An arginine on one helix of the target, a TetR family transcriptional regulator from Novosphingobium, met a tryptophan, a valine and acidic side chains from a 63-residue minibinder. All structures and outcomes here were computed rather than measured, with each effect judged by comparing predicted interfaces.

Target: MQQKLSAEDKVVFAARKLFAERGFHQTAMADLAKEAEVSVGAIYRVFPSKQDIIRAIIQADTARLLVELTSDVCRIRKGEASIGAVLEEMIVRCSVEKDSALIHEVLAEGHRNPEVAEAVRAINLQYRAIFREMALVANPDLSEPELYGAEELLLACLFSSGHRELTSCRLSARESARLVTSLILRGLGSET

Starting binder: SEEEDEKKIEKILKWADKVLREDGRKFGYSEEDIDESVKEILASLRKQLRFKFKLFREEEEEQ

Co-folded model of the target and the binder:
Amino acid sequence: MQQKLSAEDKVVFAARKLFAERGFHQTAMADLAKEAEVSVGAIYRVFPSKQDIIRAIIQADTARLLVELTSDVCRIRKGEASIGAVLEEMIVRCSVEKDSALIHEVLAEGHRNPEVAEAVRAINLQYRAIFREMALVANPDLSEPELYGAEELLLACLFSSGHRELTSCRLSARESARLVTSLILRGLGSET
Amino acid sequence: SEEEDEKKIEKILKWADKVLREDGRKFGYSEEDIDESVKEILASLRKQLRFKFKLFREEEEEQ
């Protein structure tokens, strides 16, 4: 284990920065190579295209979030955290993370690029089991159609939170997250 | 059908609008801040619901 950062890791880090600063379409592979301090050839050996780099970013962020969510569900099940507090914190984190410009670029590209849309779809499947478990903890009496609806509401609310920074007269991130959380809990049949 | 999806989406959004405004008032937020925040939340939610319903229809057609 002589190296902690692979060429792949260096390129992903550079892409997070440059895609956020310049946008996806305005960043060339050569720009990424220069920023990552690797050769263009090294990039192409790992990532055949910019779309592959965006998919890697999505996968890494999703993996981190899934670990956090799994831990949070365990805490809720043990009675160590309330579902409302967990949801509010999750939504705050999604709305104020330093990568918000990058998140906007990824979402915008997903609406235009079928390969990115497919990556987003595949990741939604990974979230469903966790969100389903959260829904059942909040309301054990949910029917299967209600569980499916609740999972969809949770996913829609989570992915919508990245657009907050463009409003001119609005609640703080925490205040807005509290509102969105109350909506989710009401959709699950829980009181706020 | 696309028309049926839009009816479901509008029903969800009407319910969400009511809930968000009621709870915003309970939390003590000003009417102006509630109005601006709710409009933004609903616009984003509409977009996500349309995207998801489109994917669902496409999956059914492929089967």

That arginine was R186. The binder's first helix lay against it and the target's L179, S182 and L183, while the second ran past A156 toward R121. Residues numbered above 100 belong to the target, and the rest to the binder. Each mutant was compared with the baseline, the best design up to that point.

## Mutant 1: W15→F and L55→I

The binder's W15 rested against the target's L153, L183, R186 and G187, and L55 against R121. Swapping them for phenylalanine and isoleucine was predicted to be deleterious. I55 still met R121, and F56 gained N124, but F15 kept only L183 and R186. The smaller ring probably covered too little of the patch, although neither swap was tested alone.

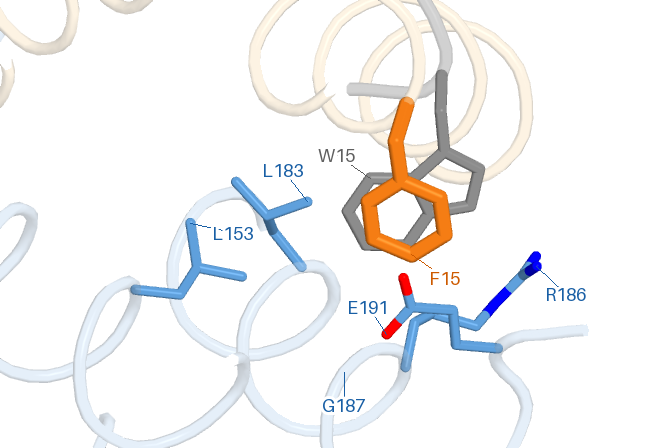
W15→F beside L153, L183, R186 and G187, with the old side chain gray, the new one orange and target residues blue. The close-ups each come from a single predicted structure, whose polar contacts are dashed; the text goes by what most predictions agree on, which may be fewer bonds.

## Mutant 2: W15→L and F27→E

Leucine replaced the same tryptophan, and glutamate replaced F27, which lay against R178, L179 and S182. The pair was predicted to be strongly deleterious, and the binder could not be placed reliably. Losing both aromatic surfaces and putting a charge beside L179 may have undermined the first helix's packing.

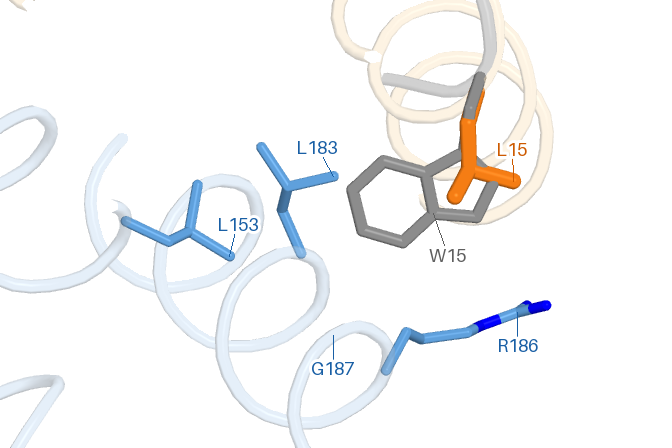
W15→L, overlaid on the earlier pose, near target L153, L183, R186 and G187.

## Mutant 3: L20→W and G24→F

On the first helix, L20 touched L179 and L183, while G24 only grazed L179. Large aromatics at both positions were predicted to be severely deleterious. No dependable binding arrangement emerged, perhaps because the rings had no room between the helices.

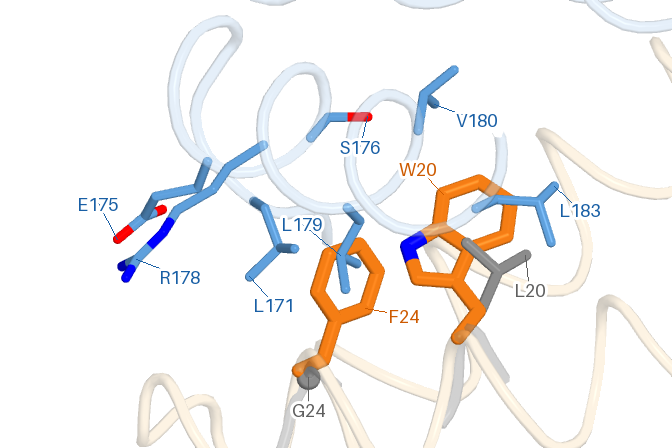
L20→W and G24→F, superimposed on the earlier pose, around target L179, V180 and L183.

## Mutant 4: E36→S and E40→N

Two glutamates on the second helix became smaller, uncharged residues. E36 had no consistent partner, and E40 leaned on T167. Together the swaps were predicted to be beneficial, and both entered the baseline. S36 now met R170 and N40 met C169, both in a target loop, while F56 gained R128. Shorter polar side chains may have fitted the loop better, but their separate contributions remained unknown.

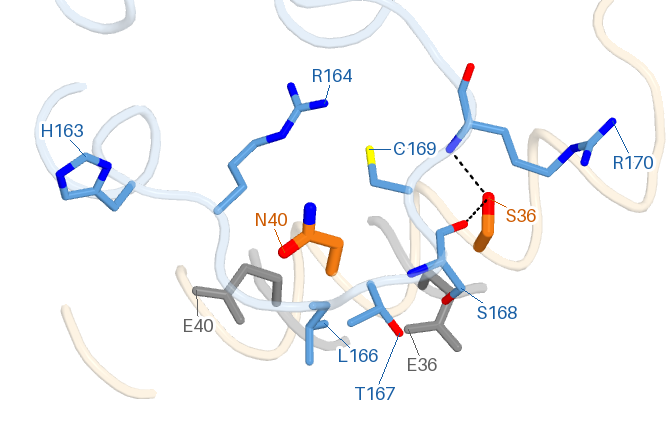
E36→S and E40→N alongside target T167, S168, C169 and R170.

## Mutant 5: D23→Q

D23 sat against S182, hydrogen-bonded to it and formed a salt bridge with R186. Glutamine here was predicted to be highly deleterious, leaving no trustworthy model of the complex. Its amide could not supply the negative charge, and its extra length probably suited the serine poorly.

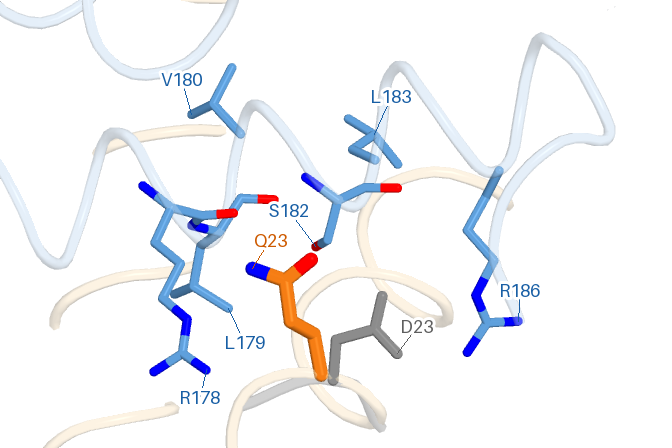
D23→Q, laid over the earlier pose, near target L179, S182 and R186.

## Mutant 6: K52→I

In the baseline, K52 on the second helix contacted N124 and L155. The swap to isoleucine was predicted to be beneficial and was carried forward with S36 and N40. I52 lay against L155 and A156, nonpolar neighbours that likely suited a branched hydrocarbon. Removing the positive charge may also have helped, since the lysine had been close to R128 in the starting design.

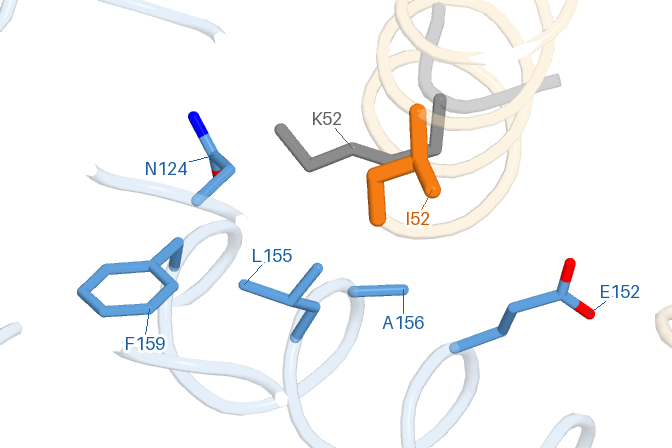
K52→I among target N124, E152, L155, A156 and F159.

## Mutant 7: F56→T and E59→R

Late in the second helix, F56 covered R121, N124, L125 and R128, and E59 formed a salt bridge with R121. Replacing both was predicted to be neutral, so the baseline stood. T56 merely brushed Y148, and R59 placed a like charge against R121. F51 gained H111, while L55 lost N124. The contacts did not explain why these apparent losses cost so little.

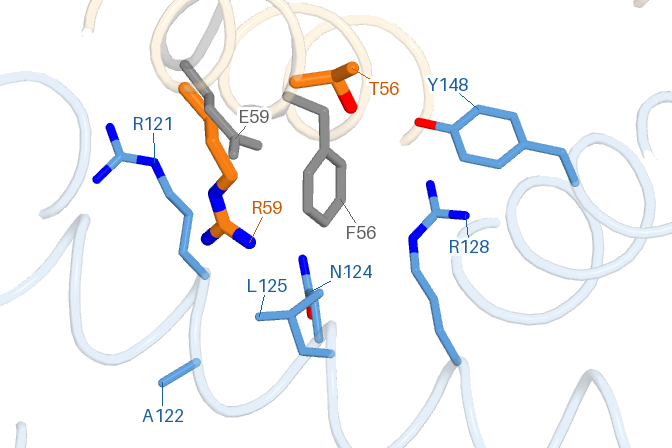
F56→T and E59→R with target R121, N124, L125, R128 and Y148.

## Mutant 8: K54→F

K54 made only glancing contact with H111. For phenylalanine, the predicted effect was neutral. F54 and F51 both settled against H111, L55 exchanged N124 for A117, and I41 lost L179. The gains and losses may have cancelled.

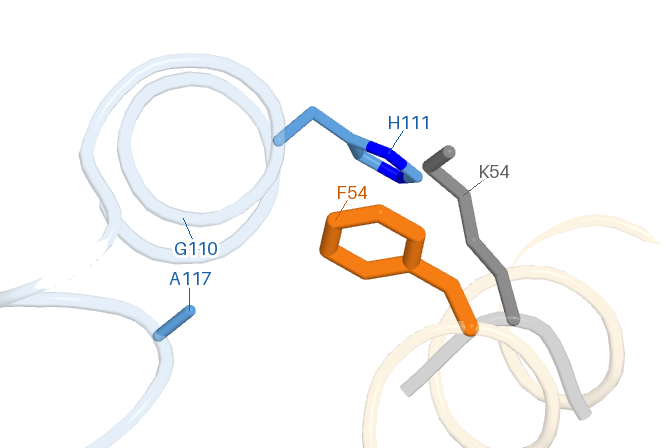
K54→F near target G110, H111 and A117.

## Mutant 9: A16→L and F53→Y

A16 on the first helix touched L183, and F53 on the second touched E152. Enlarging both was predicted to be strongly deleterious. L16 retained L183, Y53 scarcely reached E152, and W15 lost L153, R186 and G187. The bulkier leucine plausibly displaced its tryptophan neighbour, though a role for the tyrosine could not be excluded.

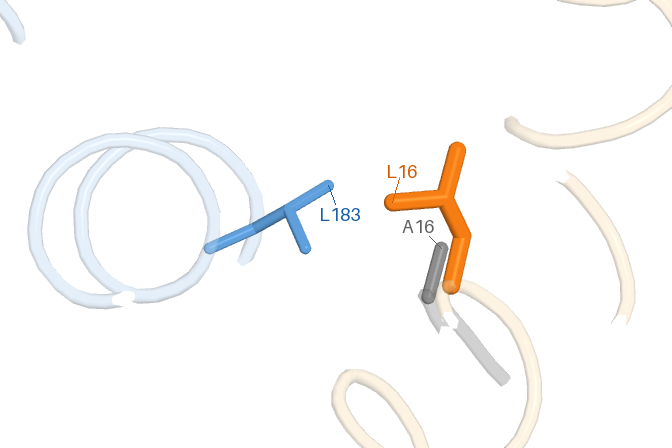
A16→L beside target L183.

## Mutant 10: F27→M and L45→M

Methionine replaced both F27, which met R178, L179 and S182, and L45, which met A156 and C157. This mutant was predicted to be neutral. M27 kept R178 and L179, and M45 contacted C157 and L183. Elsewhere, K47 formed a salt bridge with E165, and Y29 lost L179. Flexible nonpolar chains apparently made adequate substitutes.

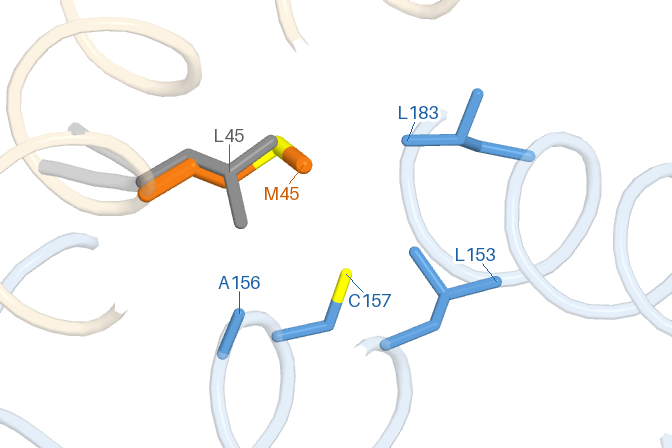
L45→M among target L153, A156, C157 and L183.

## Mutant 11: Q48→M

From the second helix, Q48 reached A156, F159 and S160. Methionine was predicted to make no appreciable difference. It kept those partners and added H163, while F51 gained H111. Side-chain shape therefore seemed to matter more here than the amide.

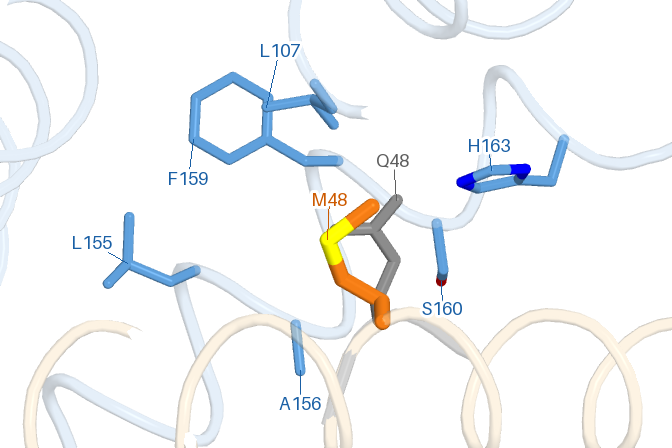
Q48→M facing target A156, F159, S160 and H163.

## Mutant 12: Y29→F

Y29, in the binder's connecting loop, rested on L171, E175 and L179. Removal of its hydroxyl was predicted to be neutral. F29 had the same partners, suggesting that the ring did the packing.

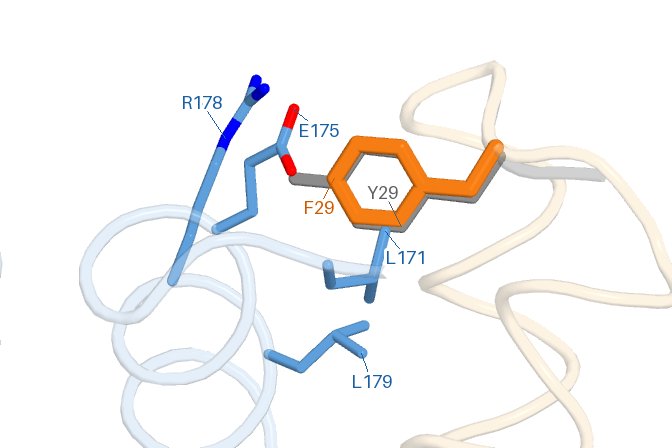
Y29→F against target L171, E175 and L179.

## Mutant 13: S44→G

S44 on the second helix only skimmed S160 and H163. The prediction for glycine was neutral. Contact with both remained marginal, so the serine side chain probably contributed little.

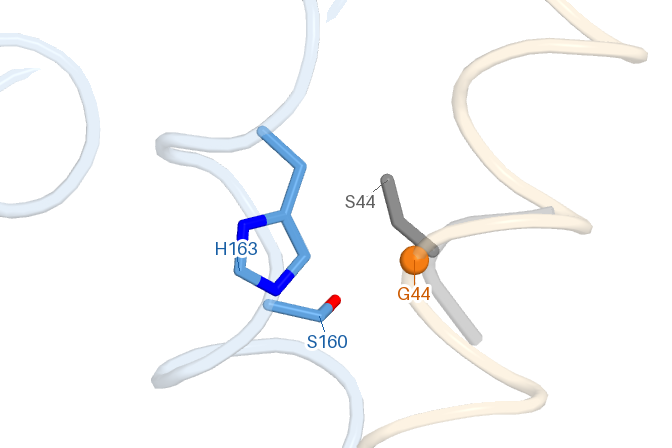
S44→G opposite target S160 and H163.

## Mutant 14: Y29→F and S44→G

These swaps together trimmed Y29, on L171, E175 and L179, and S44, at the edge of S160 and H163. The combination was predicted to be neutral and was not retained. F29 preserved the ring's contacts, and G44 just grazed S160, consistent with both hydroxyls being dispensable.

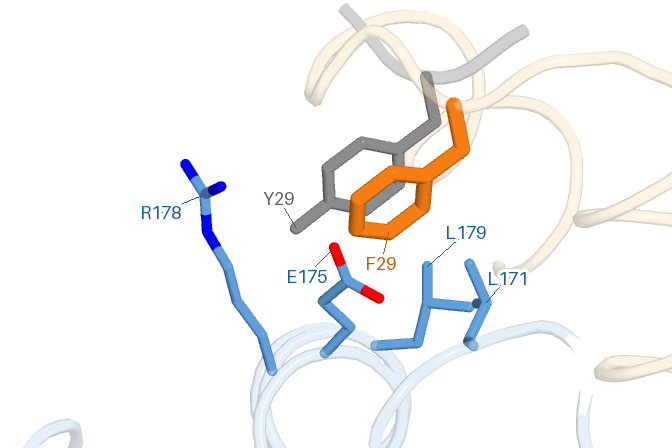
Y29→F near target L171, E175, R178 and L179.

## Mutant 15: D23→H and S44→L

Histidine replaced D23, the partner of S182 and R186, and leucine replaced S44, which lightly touched S160 and H163. A large deleterious effect was predicted, and the binder's position became uncertain. As with glutamine, loss of the carboxylate was a likely cause, although leucine might also have crowded the interface.

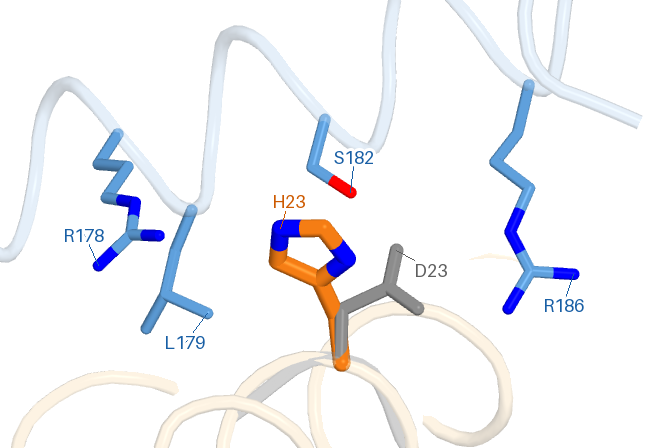
D23→H, overlaid on the earlier pose, beside target R178, L179, S182 and R186.

## Mutant 16: F27→M

F27, lying across R178, L179 and S182, was now swapped on its own. Methionine was predicted to be neutral. It gave up S182 and Y29 lost L179, while S44 gained a hydrogen bond to the backbone of S160. Nonpolar contact with R178 and L179 appeared sufficient without an aromatic ring.

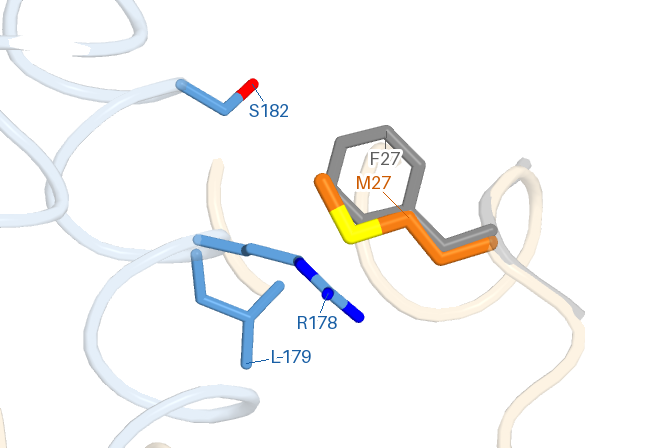
F27→M alongside target R178, L179 and S182.

## What the target favored

The best design was mutant 6, which carried E36→S, E40→N and K52→I. Its interface was modelled with confidence and predicted to improve on the starting one.

Final binder: SEEEDEKKIEKILKWADKVLREDGRKFGYSEEDIDSSVKNILASLRKQLRFIFKLFREEEEEQ

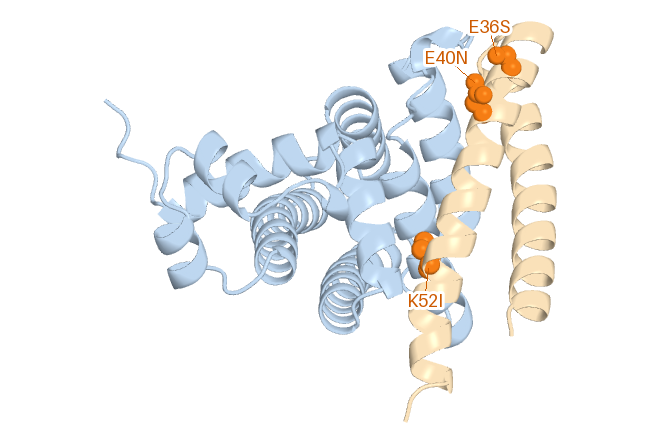
The whole final complex, with the target pale blue, the binder pale orange and the side chains changed by E36→S, E40→N and K52→I as orange spheres.

The predictions favored a first helix fitted closely to the target's L179, S182, L183 and R186. The clearest requirement was aspartate at binder position 23, pairing with the serine and the arginine. Paired swaps also pointed, less directly, to a broad tryptophan at 15, small residues at 16 and 24, and leucine at 20. Position 27 accepted phenylalanine or methionine, and position 29 tyrosine or phenylalanine.

On the second helix, the predictions favored short, uncharged polar residues at 36 and 40 together, facing the target's C169 and R170, and isoleucine at 52 against L155 and A156. Positions 45, 48, 54, 56 and 59 tolerated the swaps tried without gaining from them. The changes to avoid, by these predictions, lay mainly on the first helix: removing the charge at 23, shrinking the ring at 15, or adding bulk against the target's L179 and L183.